The target is a transcriptional regulator with this sequence: MILLVQYVATIIQVRHYKKYVDKIVSHYKGKEGYFLYSGMNRRKFSSGAMAMIVVNKDYVIEDCYILKGISVFSKFKKYEKYIGHHVAKILDDHHEFTENAAGKKRQIPSLLAALSMAAENAIVSISKKKLSI

The starting minibinder is: ERRRRAEEIRELVDREFNEDSPPDMREAFADFLIYFILGDLLDEEEDEEIVRRYHEAMARLLQ

This is the structural model for those sequences.
Amino acid sequence: MILLVQYVATIIQVRHYKKYVDKIVSHYKGKEGYFLYSGMNRRKFSSGAMAMIVVNKDYVIEDCYILKGISVFSKFKKYEKYIGHHVAKILDDHHEFTENAAGKKRQIPSLLAALSMAAENAIVSISKKKLSI
Amino acid sequence: ERRRRAEEIRELVDREFNEDSPPDMREAFADFLIYFILGDLLDEEEDEEIVRRYHEAMARLLQ
């Protein structure tokens, strides 16, 4: 019984992940000037987070999806905070959190860490594409 | 049990992504989901490689 419940939960999680990857790909594939980047953070004692961002060649976030938690009940949702902003906004928020947390022994939120990873990957990747012209 | 669950995730990813992705991308997605769902795999160096391969695979999806 327990093994069957675990297996069904795993199926649900994998299919949920695939569903949202497909959703993004189907909407943006074939369109020029859009790039997909991702990030994640997994911690020993807390829930993790995943982020997927679609960025244009000007580094502006066109779409953003996040997943908070690692359970079968965790679902991707659209995250509007950064839509319309330059990816650097995420990194600015990360830096501000780090400075404000100095001496307080607070860990950066898993979501912000995941988003920052995606933003960094976007900057590196898009910059390389521009230079290869 | 952890090994068993990891193999279940790998089989599911291989099946679900079969038409969309080549085998090396499917392997990267499987390793990522194993890491995210089940937690740490083996050691810190393998975790970094899993994340790197995952990012490369995700970037390829829109190319």

All structures and binding effects here are model predictions, and experiments might show something different.

Q: Binder F36, in helix 2, packs among target R42, G48, A49, M50, L67 and I70, and M58, in helix 3, against target L36, S38 and M52. R4 and G39 only graze the target. What is your verdict on R4V/F36K/G39Q/M58W: a predicted help, a hindrance, or neither?

A: A large hindrance, with no reliable pose. A charged lysine probably suits the greasy patch around position 36 poorly.

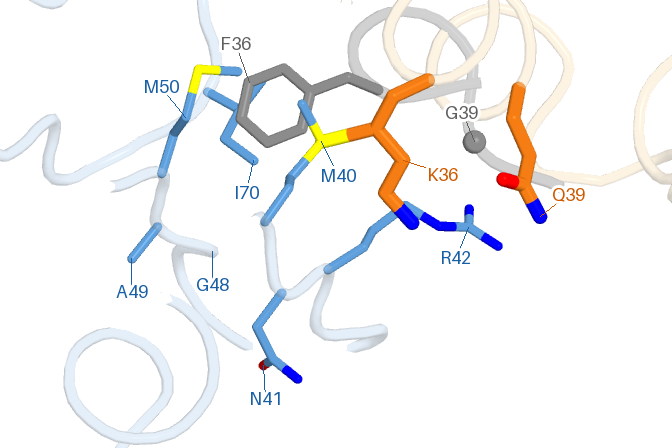
F36K and G39Q near target R42, M50 and I70, with old side chains gray, new ones orange and target residues blue. These views use one predicted model apiece and draw its polar contacts as dashes; the text follows the consensus of the predictions, so the two can differ.

Q: Binder F32 touches target Y17, M40 and M50, H55 hydrogen-bonds to target S38 and N121, L62 lies against target V25, Y28 and L36, and V13 grazes target V14. Does V13I/F32W/H55W/L62Q weaken the predicted interaction?

A: Yes, greatly, leaving no dependable pose. The tryptophans may crowd the interface, and glutamine may be too polar for its neighbours.

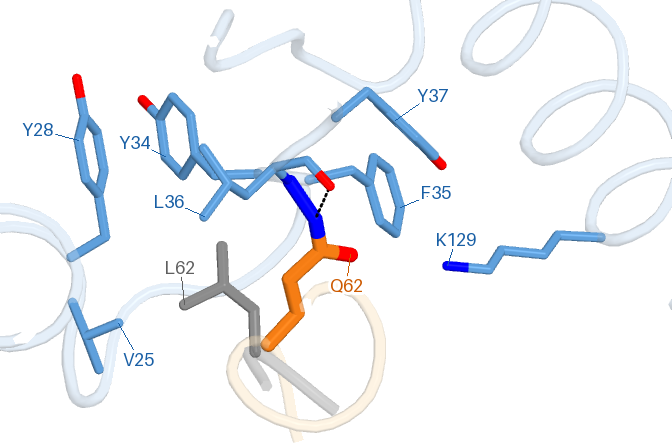
L62Q beside target V25, Y28 and L36.

Q: In helix 1, binder L12 packs against target T10, I11 and V14, and E16 forms a salt bridge with target R15. Elsewhere, I37 meets target Q13, and L61 target V25. Where does L12H/E16Q/I37L/L61Y stand against the incumbent, our best design so far, in predicted binding?

A: Behind it, with placement uncertain. Polar histidine may pack less well than leucine, and glutamine cannot keep the salt bridge.

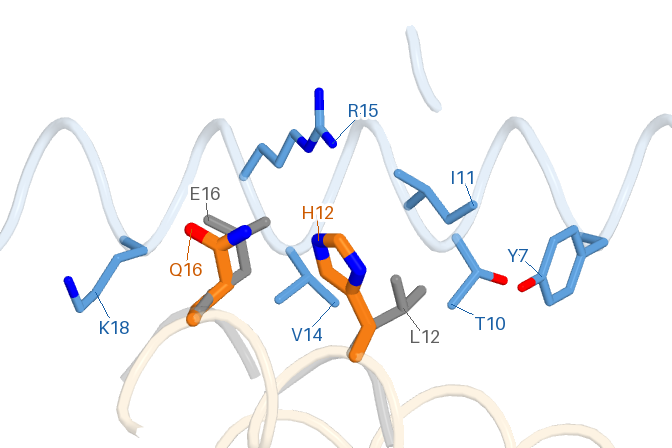
L12H and E16Q near target I11, V14 and R15.

Q: Binder F17 rests on target Y17 and K18, beside the helical face that L12 and V13 meet, while E1 has no lasting contact. Is E1Y/L12I/V13M/F17E a predicted help or a hindrance?

A: A large hindrance, and no convincing pose emerges. Replacing the ring at 17 with a carboxylate plausibly sacrifices packing.

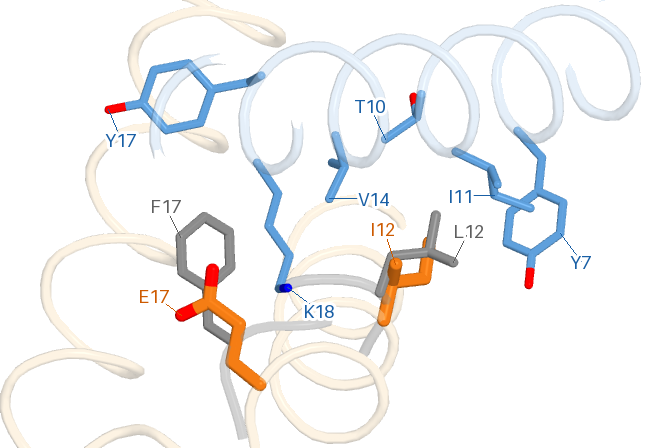
L12I and F17E near target V14, Y17 and K18.

Q: Binder Y54, in helix 3, hydrogen-bonds to target Y17. Y35 lies on target M40 and R42, I9 on target T10, and R15 makes no stable contact. Does I9V/R15E/Y35F/Y54F weaken modelled binding?

A: Yes, and the pose shifts. Binder F54 packs on target S38, M40 and M50, F35 gains a backbone hydrogen bond to target R42, and V9 loses target T10. Removing the hydroxyl at 54 may cost a useful polar anchor.

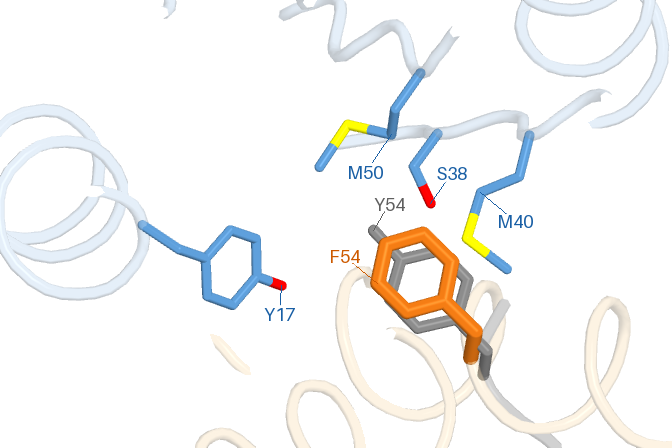
Y54F among target Y17, S38, M40 and M50.

Q: Binder E8 packs on target Y7, R5 skims target Q6 and T10, and F29 skims target Y17, the hydrogen-bond partner of binder Y54. Where does R5D/E8L/F29Y/Y54F stand in predicted binding?

A: Far behind the incumbent, without a trustworthy pose. Position 54 again cannot hydrogen-bond, though the other changes could also be responsible.

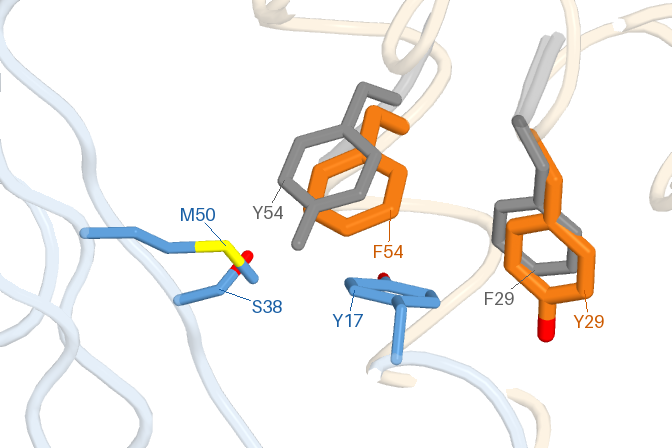
Y54F and F29Y around target Y17.

Q: Binder L12, F17 and F29 meet the target helix carrying V14 and Y17, while F36 reaches target M50, L67 and I70. What is your verdict on L12M/F17L/F29L/F36Y for predicted binding?

A: A hindrance. Binder Y36 hydrogen-bonds to the backbone of target A49 but loses target M50 and L67. Binder L29 takes up packing on target Y17 as L17 gives it up, and M12 loses target I11 and V14. The new contacts apparently fail to repay the lost hydrophobic packing.

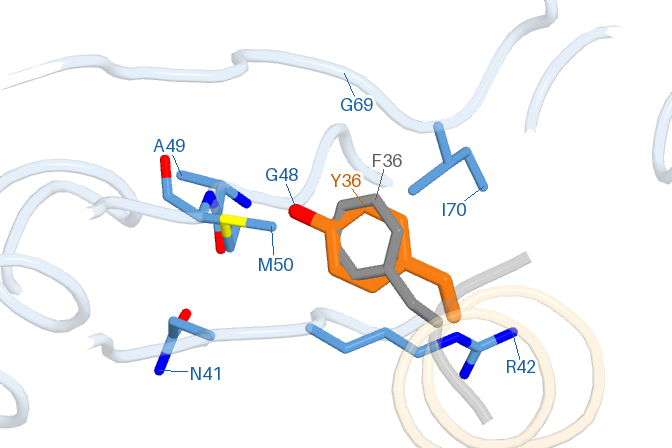
F36Y near target A49, M50 and I70.

Q: Binder D20, in a loop, pairs with target K18. In helix 2, F32 and L33 pack on target Y17, and F32 and Y35 on target M40. Does D20N/F32M/L33K/Y35D weaken the computed interaction?

A: Yes, greatly, and no pose is dependable. Putting charges on this hydrophobic face is a likely cause.

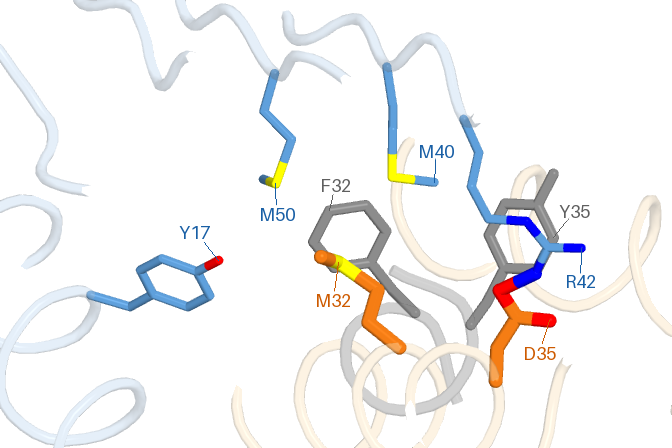
F32M and Y35D near target Y17, M40 and R42.

Q: Binder Y35 covers target M40 and R42, G39 brushes target R42, Y54 bonds to target Y17, and E1 has no steady partner. Where does E1D/Y35N/G39K/Y54K stand in predicted binding?

A: Far behind the incumbent, with no clear placement. Losing both rings probably removes packing, and lysine at 39 might repel target R42.

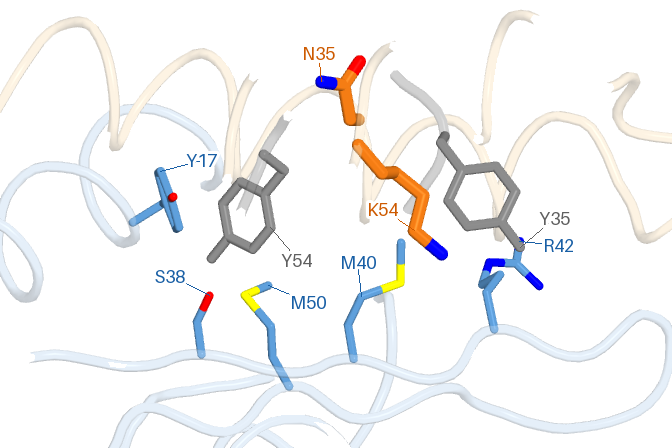
Y54K and Y35N near target Y17 and M40, with the variant laid onto the earlier design's pose.

Q: Binder F36 contacts target M50, L67 and I70, and Y54 contacts target Y17 and S38, while R5 and G39 touch only lightly. Is R5S/F36D/G39W/Y54H a predicted help or a hindrance?

A: A large hindrance, again without a reliable pose. Burying aspartate at 36 is probably costly, but nothing separates the individual effects.

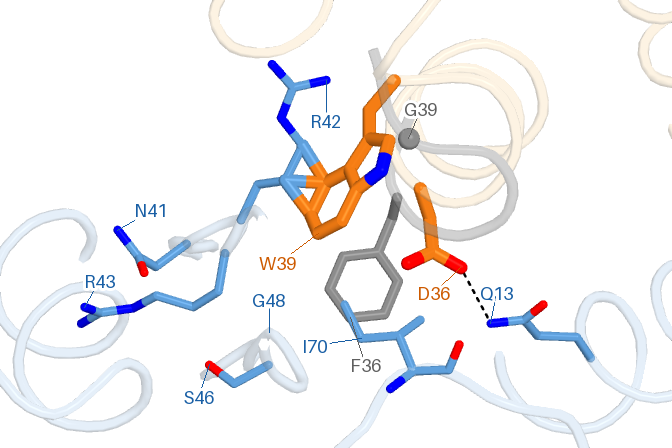
F36D and G39W near target R42, G48 and I70.

Q: Binder E8 packs on target Y7, while R4, L38 and A59 skim target Q6, R42 and L36, respectively. Does R4Q/E8R/L38F/A59I weaken modelled binding?

A: Yes. Binder R8 keeps target Y7 and I59 gains target Y37, while Q4 loses touch and Y35 leaves target R42. These small differences do not clearly explain the decline.

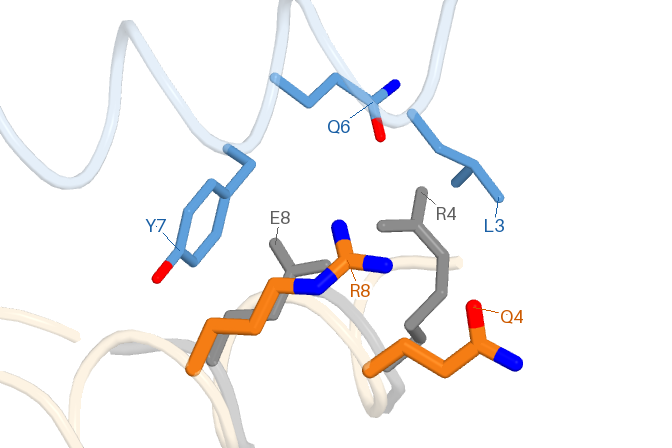
E8R and R4Q near target L3, Q6 and Y7.

Q: Binder E16 and D20 form salt bridges with target R15 and K18, respectively. H55 bonds to target S38 and N121, and E44 has no lasting contact. Where does E16L/D20S/E44D/H55N stand in predicted binding?

A: About level with the incumbent, which stays. Both salt bridges vanish, but binder L16 packs on target V14, R15 and K18, and N55 keeps the bond to the target S38 backbone. The charge pairs seem replaceable, perhaps offset by the new packing.

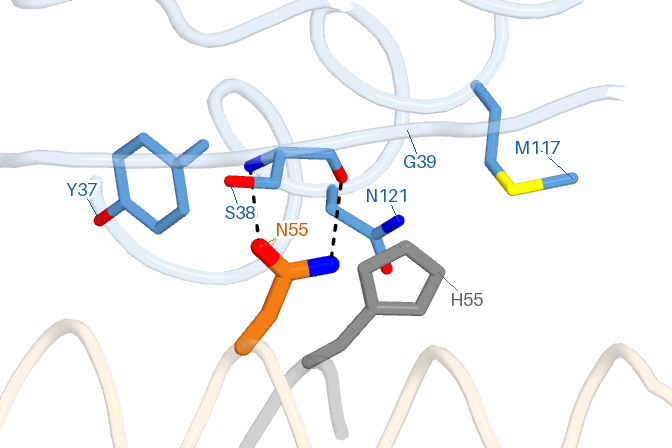
H55N near target Y37, S38 and N121.

Q: Binder F36 packs on target M50, L67 and I70, E8 on target Y7, L38 grazes target R42, and E1 has no steady partner. What is your verdict on E1A/E8D/F36I/L38K for predicted binding?

A: A large hindrance, with no convincing pose. Isoleucine is hydrophobic but may lack the ring's reach, and lysine at 38 may repel target R42.

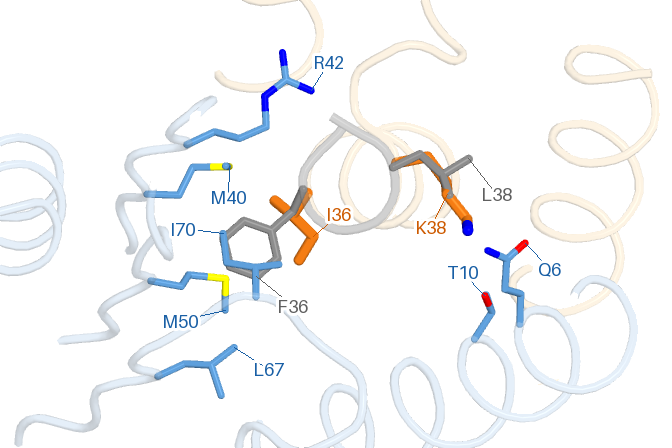
F36I and L38K near target R42, M50 and I70.

Q: Along helix 3, binder V51 skims target M40 and M117, Y54 bonds to target Y17, H55 to target S38 and N121, and L62 packs on target V25, Y28 and L36. Does V51H/Y54H/H55Q/L62M weaken the predicted interaction?

A: No, it is predicted to tighten greatly, and this becomes the incumbent. Binder H51 packs on target M40 and M117, H54 hydrogen-bonds to both target Y17 and S38, and Q55 bonds to the backbone of target L36 and S38. Binder M62 keeps the main hydrophobic contacts. The richer bonding along the target strand may explain the gain, though no change is isolated. Y54H's earlier poor showing may therefore reflect its companions.

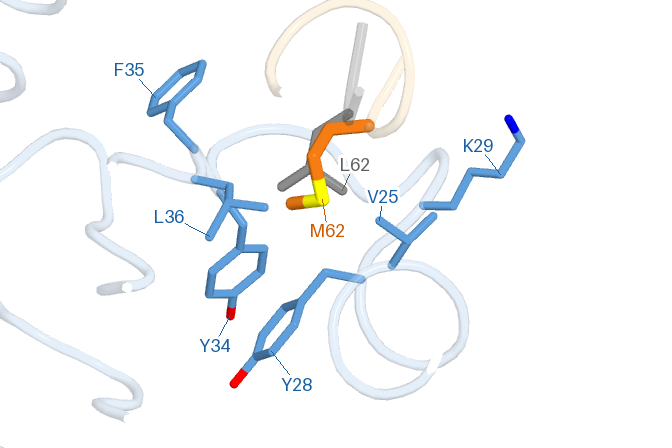
L62M beside target V25, Y28 and L36.

Q: Binder F32 packs on target Y17, M40 and M50, and L61 on target V25. In loops, L41 grazes target K44 and E1 has no steady partner. Where does E1S/F32Y/L41P/L61R stand in predicted binding?

A: Ahead of the incumbent, so it is carried forward. Binder Y32 keeps the same packing, and S1 and P41 make no lasting contact. Binder R61 retains target V25 and adds a salt bridge to target D22, which plausibly helps despite the like charge of nearby target K18.

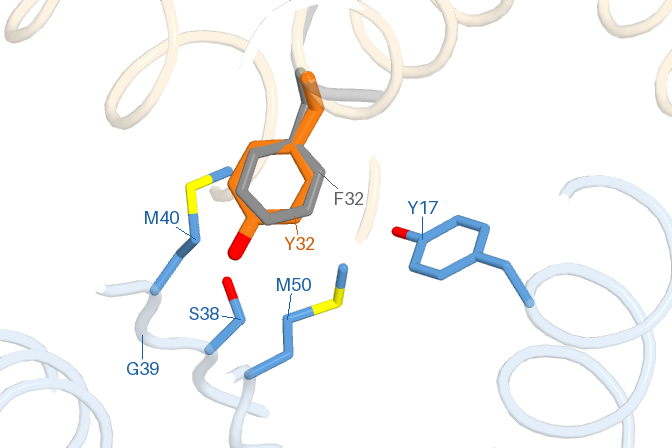
F32Y among target Y17, M40 and M50.

Q: Binder F17 rests on target Y17 and K18, F36 reaches target M50 and L67, R61 pairs with target D22, and M62 lies on target V25, Y28 and L36. Is F17D/F36H/R61E/M62Y a predicted help or a hindrance?

A: A large hindrance, and the pose shifts. Binder D17 and E61 hardly touch the target, H36 loses target M50 and L67, and Y62 moves to target K129. Losing the salt bridge along with so much hydrophobic packing probably accounts for it.

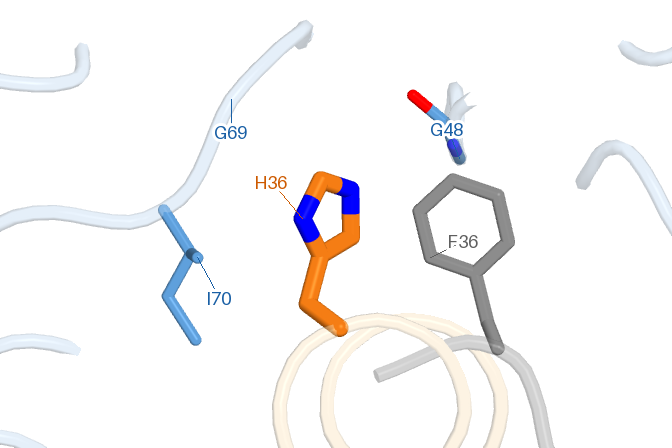
F36H near target G48, G69 and I70, with the old binder laid onto the new pose.

The best design combines V51H/Y54H/H55Q/L62M with E1S/F32Y/L41P/L61R and is predicted to bind far better than the start: SRRRRAEEIRELVDREFNEDSPPDMREAFADYLIYFILGDPLDEEEDEEIHRRHQEAMARRMQ

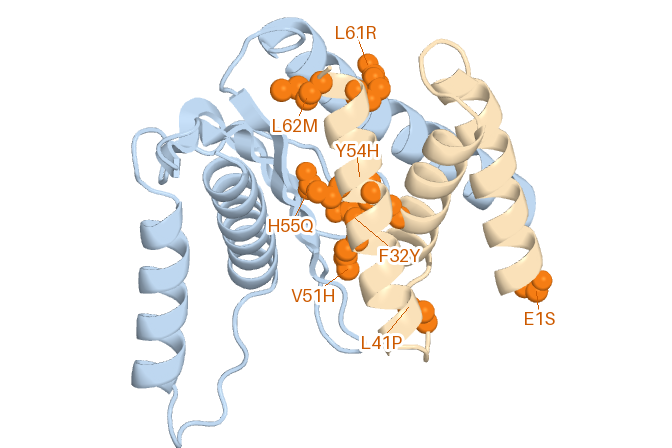
The whole final complex, with the target pale blue, the binder pale orange and side chains that differ from the start as orange spheres.

Although every step bundles several changes, the predictions favor a consistent pattern. In helix 1, binder L12 and F17 supply hydrophobic packing on target I11, V14 and Y17. In helix 2, they favor rings at 32 and 35 over target M40, and phenylalanine at 36 against target M50, L67 and I70; every variant replacing it falls behind.

In helix 3, the predictions favor histidine at 51 against target M40 and M117, and hydrogen-bonding side chains at 54 and 55 for target Y17, S38 and the L36 backbone. Methionines at 58 and 62 suit the hydrophobic surface around target L36, and arginine at 61 complements target D22. The salt bridges from binder 16 and 20 appear negotiable. The models disfavor charges at binder 17, 33, 35 and 36, and the loss of hydrogen bonding at 54.